The target is a bacterial protein containing a muconolactone isomerase domain.

Target sequence: MQFLTLTRRQTDSFAGAEFAARMDEEVEQARALYGQGFIRQIWHRCDVEGACILIEADCEANVREKLNTLPLFQAGMLDVSIIPLKPYAGFSAQRAPERVAATRRVSRA

The starting design is a 76-residue minibinder: SNYDNYDALTPEQRLSYEGMFLYLFQYFQEELFKHIDEYESGESGLSDKAYEANYEFYYDKMMKYQRLYEDYVRRR

The two are predicted to dock like this:
Amino acid sequence: MQFLTLTRRQTDSFAGAEFAARMDEEVEQARALYGQGFIRQIWHRCDVEGACILIEADCEANVREKLNTLPLFQAGMLDVSIIPLKPYAGFSAQRAPERVAATRRVSRA
Amino acid sequence: SNYDNYDALTPEQRLSYEGMFLYLFQYFQEELFKHIDEYESGESGLSDKAYEANYEFYYDKMMKYQRLYEDYVRRR
Repeated sequence: MQFLTLTRRQTDSFAGAEFAARMDEEVEQARALYGQGFIRQIWHRCDVEGACILIEADCEANVREKLNTLPLFQAGMLDVSIIPLKPYAGFSAQRAPERVAATRRVSRA
Repeated sequence: SNYDNYDALTPEQRLSYEGMFLYLFQYFQEELFKHIDEYESGESGLSDKAYEANYEFYYDKMMKYQRLYEDYVRRR
């Protein structure tokens, strides 16, 4: 199951030095989670200081558990949203349409 | 750390760590320059002692990842 996690750094509540103190451990742990297949992709956001993370996990509780191994998540330094995802239904129409029934039975009493 | 033993890494792992070191070097370099600019402008509000402590932290981290990056590039 996939989840999209959006983070925003709480730069109004924490000084830059507090982020910097955790940054190299954050990167190393994110790389470990990527190697485990938990993080499928991660991007820096261009709209705010934060990240967009595509996650593969069984449920939201597992998402939160693994994210809490990251220093910035553990320290409560991020505003975090977790959005569960499902496949886009419009792509199911890419199969060749089955023939519409050539004959319909019309039932009227 | 796994990157301390270069010879045990695959070529793919070596390139991946090289990229990580370059990123962390640039990150701490940027933090150092921001720290200097904020102190010189008066925006930081830090004492000289706090400024020097933060400066040393950013500088030491920047130098660590610069050396790691250069070592990986040399061995490439």

The site is mostly helical, running from target Gly16 to Arg31, with target Arg9 and His44 on strands nearby. Every structure here is modelled, and every verdict on binding is a prediction drawn from it, not a measurement. Residues belong to the binder unless called the target's, and each mutant is built on and compared with the template, the best design so far.

## Mutant 1

Tyr23, in the first helix, rests against target Val27. What is your verdict on p.Tyr23Trp: a help, a hindrance, or neither?

Result: A predicted help, and this becomes the template. Trp23 lies against target Met23, which its larger ring may reach more easily.

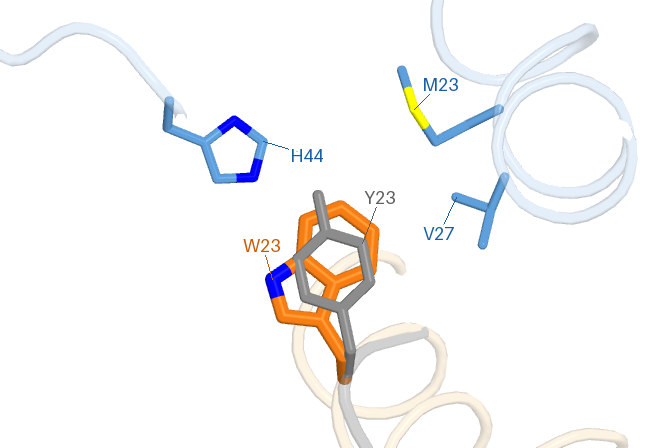
Replacement p.Tyr23Trp, old side chain gray and new orange, with target Met23, Val27 and His44 in blue. Throughout, dashed lines are the polar contacts of just the one model drawn; only those that persist from model to model count as bonds in the text.

## Mutant 2

Leu24 touches target Asp24, and Phe28 touches target Ala20 and Asp24. Does p.Leu24Phe/p.Phe28Tyr cost us anything?

Result: No, it gains predicted binding, and we keep both. Phe24 spans target Met23, Asp24 and Val27, while Tyr28 hydrogen-bonds to that aspartate. Broader coverage, the new hydroxyl or both may be responsible.

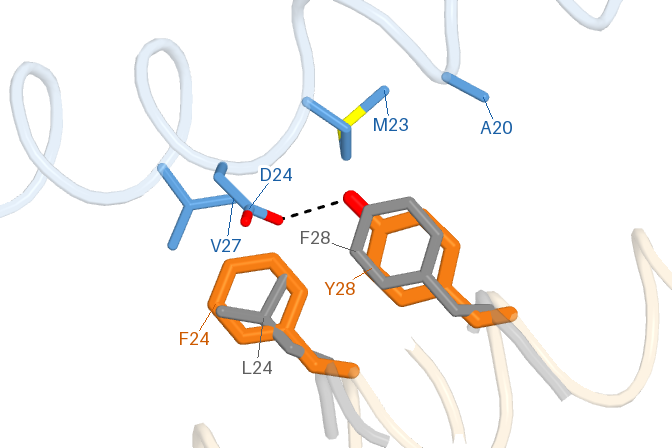
Replacements p.Leu24Phe/p.Phe28Tyr with target Ala20, Met23, Asp24 and Val27.

## Mutant 3

Phe24 keeps those contacts. In the second helix, Asn54 grazes target Ala17, Tyr58 meets target Ala20, and Lys61 forms a salt bridge with target Asp24. True or false: p.Phe24Tyr/p.Asn54Met/p.Tyr58Leu/p.Lys61Asn costs binding?

Result: True, the predicted loss is large, and no reliable binding arrangement emerges. Losing the salt bridge is plausibly involved, though the replacements cannot be separated.

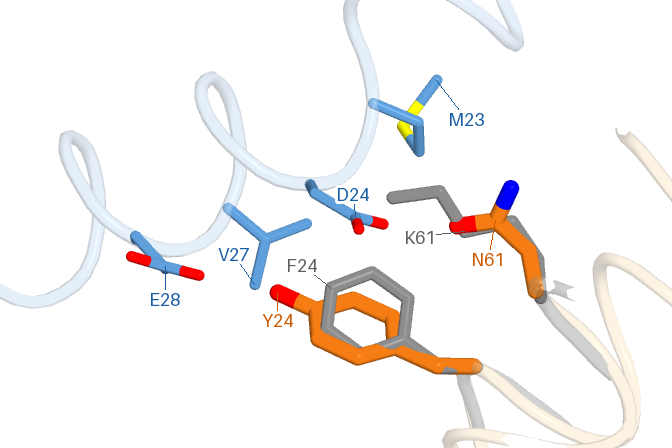
Replacements p.Phe24Tyr/p.Lys61Asn overlaid on the template's pose, with target Met23, Asp24, Val27 and Glu28.

## Mutant 4

Met20 lies against target Val27 and Arg31, Trp23 now only brushes target Met23, Phe24 covers it, and Tyr65 hydrogen-bonds to target Asp24. Is binding impaired by p.Met20Arg/p.Trp23Tyr/p.Phe24His/p.Tyr65His?

Result: Yes, severely in the prediction, which cannot place the binder with confidence. Polar arginine and histidine probably suit the patch around target Val27 poorly.

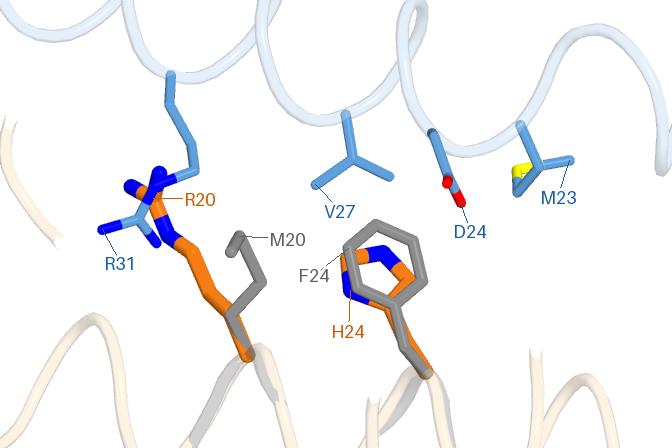
Replacements p.Met20Arg/p.Phe24His overlaid on the template's pose, with target Met23, Asp24, Val27 and Arg31.

## Mutant 5

Tyr58 sits against target Ala20. How would binding shift with p.Tyr58Phe?

Result: It is predicted to weaken sharply. Yet Phe58 touches target Ala17 and Ala20, and Phe57 gains target Ala21, so the contacts do not explain the loss.

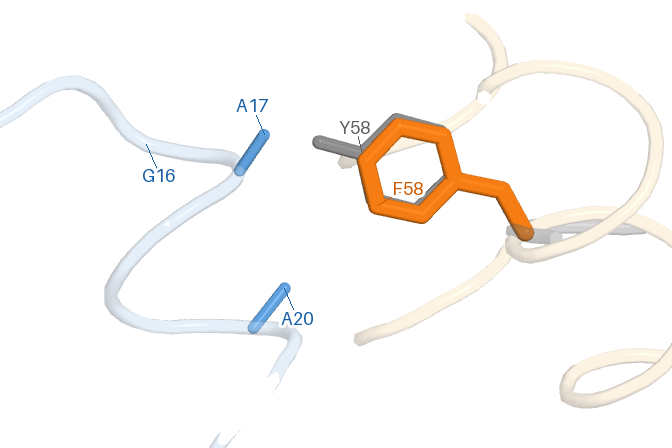
Replacement p.Tyr58Phe with target Gly16, Ala17 and Ala20.

## Mutant 6

Among loop residues, Ser1 grazes target Glu28 and Ala8 has no steady partner. Asn54 brushes target Ala17, and Phe57 meets target Ala20. Is p.Ser1Met/p.Ala8Glu/p.Asn54Asp/p.Phe57Met a help, a hindrance, or neither?

Result: A predicted help, and all four enter the template. Met1 leans on target Glu28, Asp54 on target Ala17, and Met57 on target Ala17, Ala20 and Ala21, while Glu8 stays free. Tyr58 gains a hydrogen bond to the backbone of target Ala17. Flexible methionine may follow the alanine surface better than a ring, but no single replacement can take the credit.

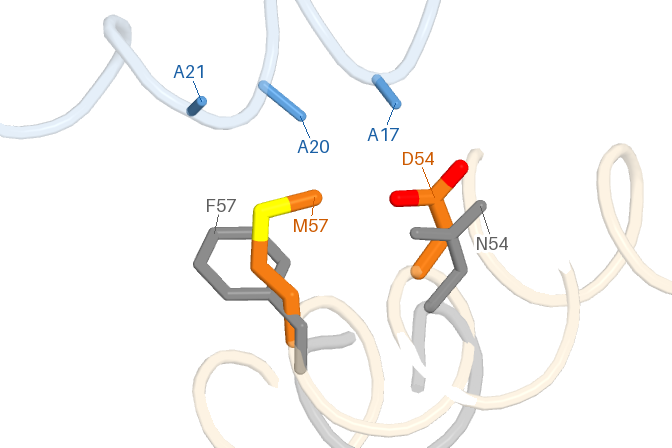
Replacements p.Asn54Asp/p.Phe57Met with target Ala17, Ala20 and Ala21.

## Mutant 7

Phe24 covers target Met23, Asp24 and Val27, and Tyr65 hydrogen-bonds to that aspartate. Does p.Phe24Tyr/p.Tyr65Asp cost us anything?

Result: Yes, much predicted binding is lost, and the binder's placement becomes uncertain. Asp65 may repel target Asp24, and the Tyr24 hydroxyl may be costly to bury.

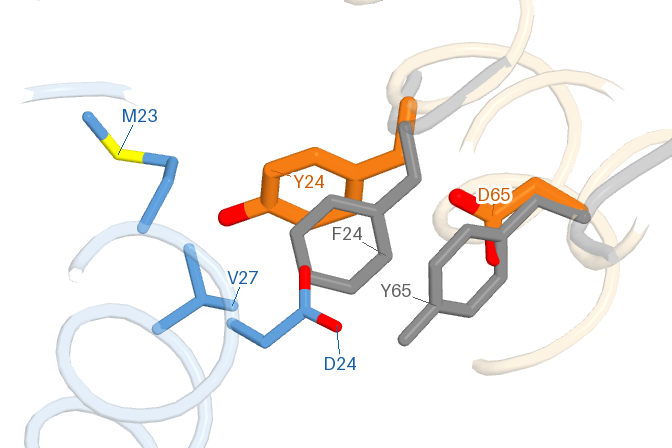
Replacements p.Phe24Tyr/p.Tyr65Asp overlaid on the template's pose, with target Met23, Asp24 and Val27.

## Mutant 8

Asp54 rests on target Ala17. True or false: p.Asp54Ser costs binding?

Result: True, predicted binding falls. Ser54 hardly reaches the alanine, perhaps because it is shorter.

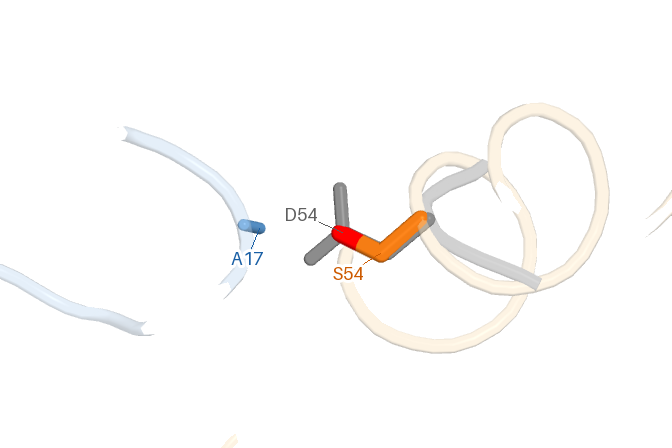
Replacement p.Asp54Ser with target Ala17.

## Mutant 9

Ser16 hydrogen-bonds to target Arg31, which Tyr17 and Met20 also touch; Glu43, in a loop, has no steady partner. Is binding impaired by p.Ser16Leu/p.Tyr17Glu/p.Met20Tyr/p.Glu43Asp?

Result: Yes, modelled binding is greatly impaired. Glu17 forms a salt bridge with target Arg31 and Tyr20 keeps methionine's partners, but Leu16 disengages and Tyr27 leaves target Ala20. The new charge pair may not make up for those losses.

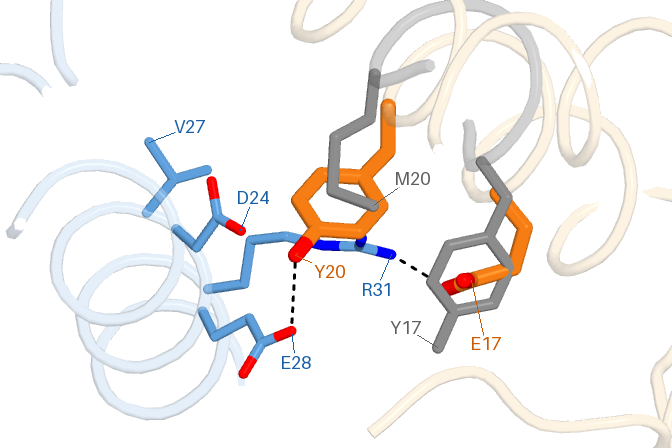
Replacements p.Tyr17Glu/p.Met20Tyr with target Asp24, Val27, Glu28 and Arg31.

## Mutant 10

Ser16, Tyr28 and Tyr58 hydrogen-bond to target Arg31, Asp24 and Ala17 respectively, and Tyr27 covers target Ala20 and Met23. How would binding shift with p.Ser16Thr/p.Tyr27Phe/p.Tyr28Val/p.Tyr58Lys?

Result: It is expected to weaken greatly, with no dependable complex. Removing two rings and three tyrosine hydroxyls may strip away both packing and hydrogen bonds.

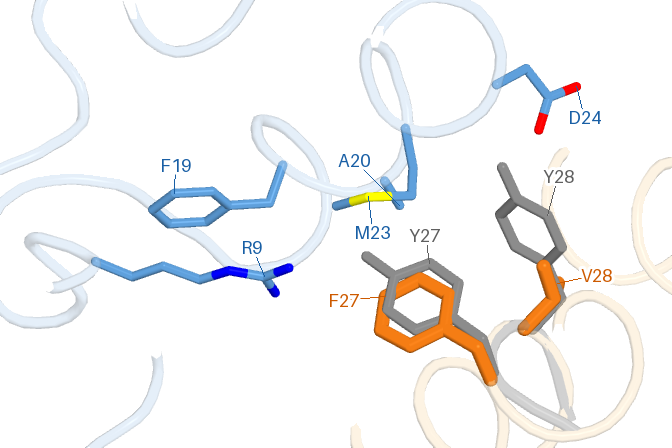
Replacements p.Tyr27Phe/p.Tyr28Val overlaid on the template's pose, with target Arg9, Phe19, Ala20, Met23 and Asp24.

## Mutant 11

Ser16 hydrogen-bonds to target Arg31. What is your verdict on p.Ser16Arg?

Result: A large predicted hindrance. Arg16 finds no lasting contact; it gives up the hydrogen bond and is probably repelled by the target's arginine.

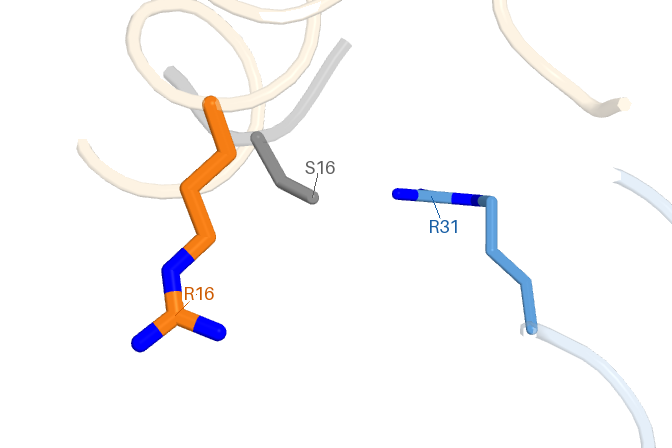
Replacement p.Ser16Arg with target Arg31.

## Mutant 12

Tyr17 touches target Arg31, and Tyr27 target Ala20 and Met23. Glu31 skims target Gly16, and Lys64 target Asp24. Does p.Tyr17Arg/p.Tyr27Thr/p.Glu31Lys/p.Lys64Arg cost us anything?

Result: Yes, a great deal of predicted binding. None of the new residues holds a contact, and the binder shifts, gaining contacts with target Glu28 while Ser16, Met20 and Phe24 each lose a partner. The two lost rings may have helped hold it in register.

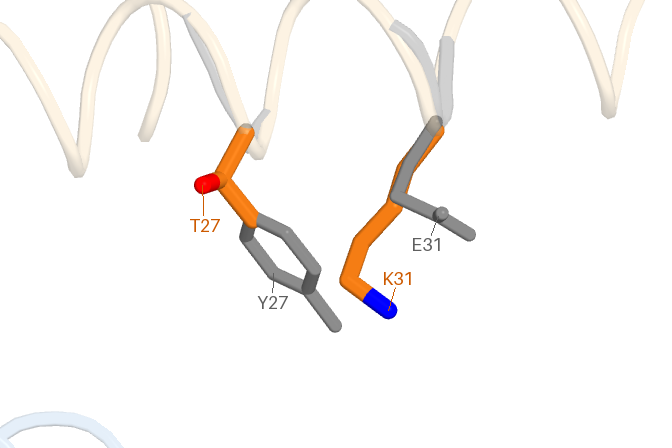
Replacements p.Tyr27Thr/p.Glu31Lys, the template overlaid on the new pose, with no target residue close enough to draw.

## Mutant 13

Tyr28 touches target Ala20 and hydrogen-bonds to target Asp24. True or false: p.Tyr28Trp costs binding?

Result: True, computed binding drops steeply, and the binder has no convincing placement. Tryptophan lacks the hydroxyl and may be too bulky here.

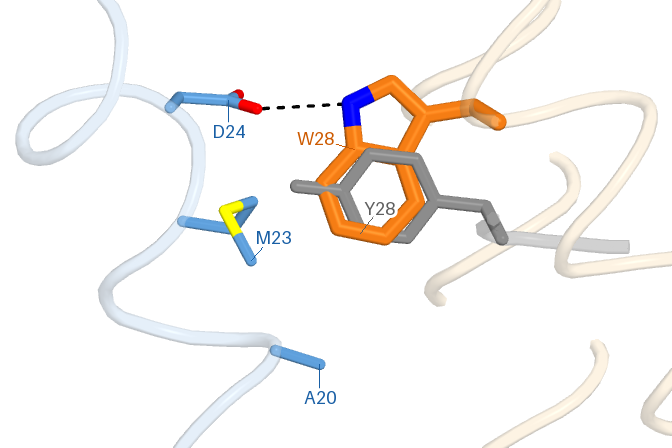
Replacement p.Tyr28Trp with target Ala20, Met23 and Asp24.

## Mutant 14

Glu31 only skims target Gly16. Is binding impaired by p.Glu31Tyr?

Result: Yes, it is predicted to be impaired. Tyr31 makes closer contact with that glycine, so the contacts leave the decline unexplained.

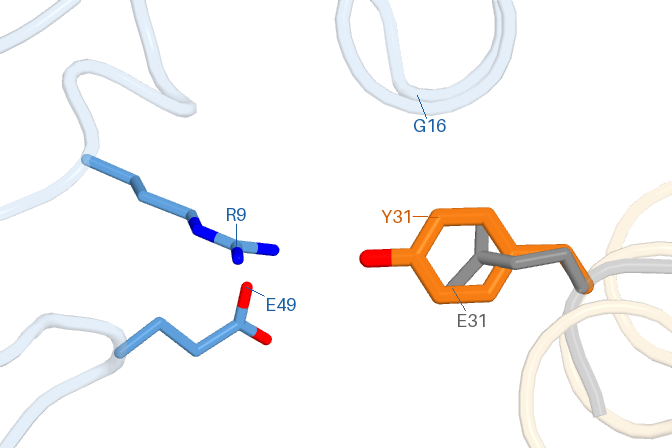
Replacement p.Glu31Tyr with target Arg9, Gly16 and Glu49.

## Mutant 15

Ser16 bonds to target Arg31, while Tyr27, Asp54 and Met57 cover the target's alanines. How would binding shift with p.Ser16Phe/p.Tyr27Phe/p.Asp54Pro/p.Met57Leu?

Result: It is predicted to weaken drastically, leaving no trustworthy complex. Proline may distort the second helix, and phenylalanine cannot replace the Ser16 hydroxyl.

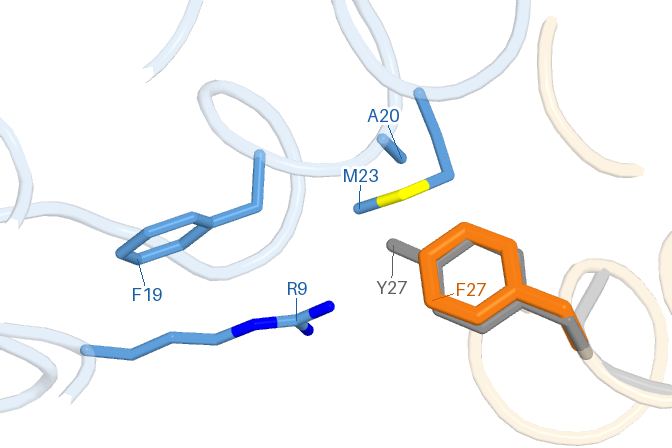
Replacement p.Tyr27Phe overlaid on the template's pose, with target Arg9, Phe19, Ala20 and Met23.

## Mutant 16

Tyr58 touches target Ala17 and Ala20 and hydrogen-bonds to the former's backbone. Is p.Tyr58Leu a help, a hindrance, or neither?

Result: A predicted help, and this becomes the template. Leu58 merely grazes target Ala20, but Tyr3 gains a hydrogen bond to target Glu28, and Tyr28 one to the backbone of target Asp24. The smaller side chain may let the binder settle in a way phenylalanine does not. Mutant 3 also carries this replacement, so a losing combination can hide a useful change.

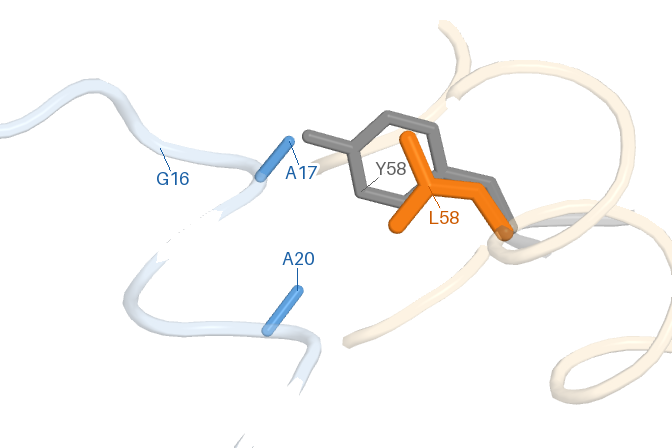
Replacement p.Tyr58Leu with target Gly16, Ala17 and Ala20.

## Mutant 17

Lys61 pairs with target Asp24 and hydrogen-bonds to the backbone of target Ala20. Does p.Lys61Glu cost us anything?

Result: Yes, the predicted cost is heavy, and no reliable arrangement is found. Reversing the charge probably turns attraction into repulsion.

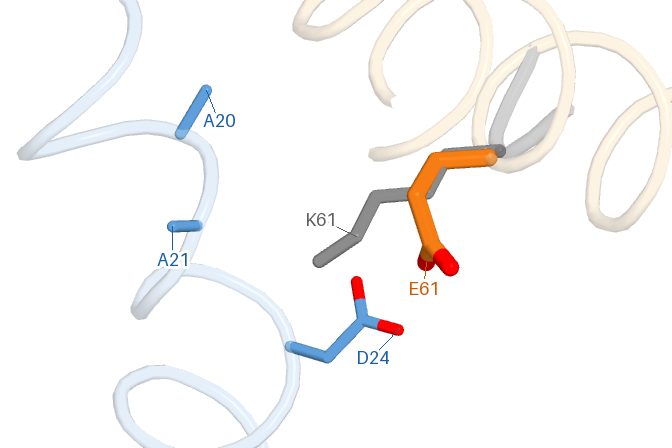
Replacement p.Lys61Glu overlaid on the template's pose, with target Ala20, Ala21 and Asp24.

## Mutant 18

Lys61 still links target Ala20 and Asp24. True or false: p.Lys61Arg costs binding?

Result: True, modelled binding falls. Arg61 bonds to the backbones of target Ala20 and Ala21 but makes no salt bridge, and Met57 leaves target Ala17. Geometry seems to matter as well as charge.

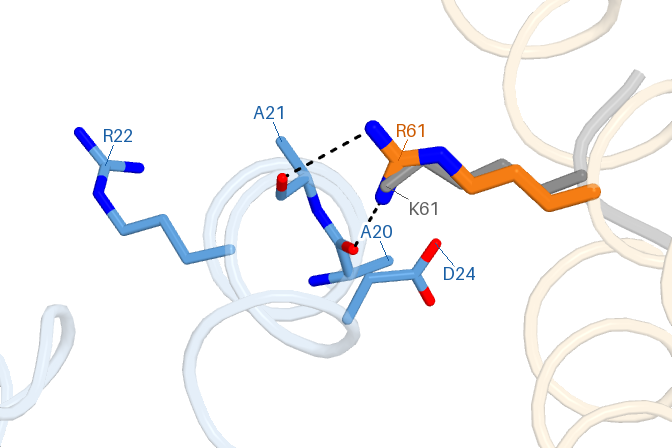
Replacement p.Lys61Arg with target Ala20, Ala21, Arg22 and Asp24.

## Mutant 19

Met57 lies on target Ala17 and Ala21, and Lys61 pairs with target Asp24. Is binding impaired by p.Met57Gln/p.Lys61Tyr?

Result: Yes, the predicted impairment is severe. Gln57 scarcely reaches those alanines, Tyr61 bonds to the backbone of target Ala21, and Tyr28 loses its bond to the target Asp24 side chain. Poorer packing and a less satisfied aspartate may both contribute.

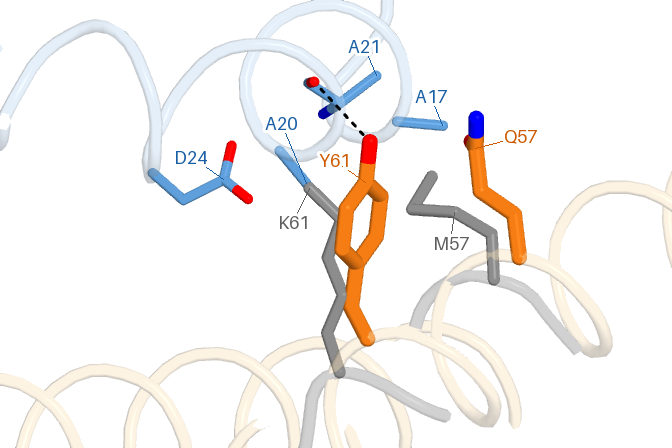
Replacements p.Met57Gln/p.Lys61Tyr with target Ala17, Ala20, Ala21 and Asp24.

## What does this target want?

The best design is mutant 16, predicted to bind far better than the start, with a confidently modelled interface. It carries p.Ser1Met/p.Ala8Glu/p.Tyr23Trp/p.Leu24Phe/p.Phe28Tyr/p.Asn54Asp/p.Phe57Met/p.Tyr58Leu.

Final sequence: MNYDNYDELTPEQRLSYEGMFLWFFQYYQEELFKHIDEYESGESGLSDKAYEADYEMLYDKMMKYQRLYEDYVRRR

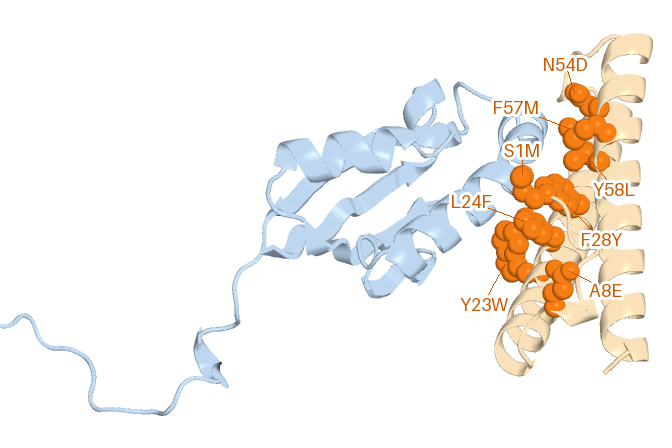
The final complex, target pale blue and binder pale orange, with side chains that differ from the start as orange spheres.

The predictions favor nonpolar cover for target Met23 and Val27, supplied by Met20 and the rings of Trp23, Phe24 and Tyr27. Around target Asp24 they favor hydroxyls and positive charges: Tyr28, Tyr65, Lys61 and Lys64. Over the target's alanines they prefer Asp54, flexible Met57 and compact Leu58. At the other end, small polar Ser16 meets target Arg31, while Met1 and Tyr3 meet target Glu28.

They disfavor like charges facing target Asp24 or Arg31, tryptophan at binder position 28, serine at 54, phenylalanine at 58, tyrosine at 31, and even arginine for Lys61. More polar rings at binder position 24 also look unfavorable, although they appear only in combinations.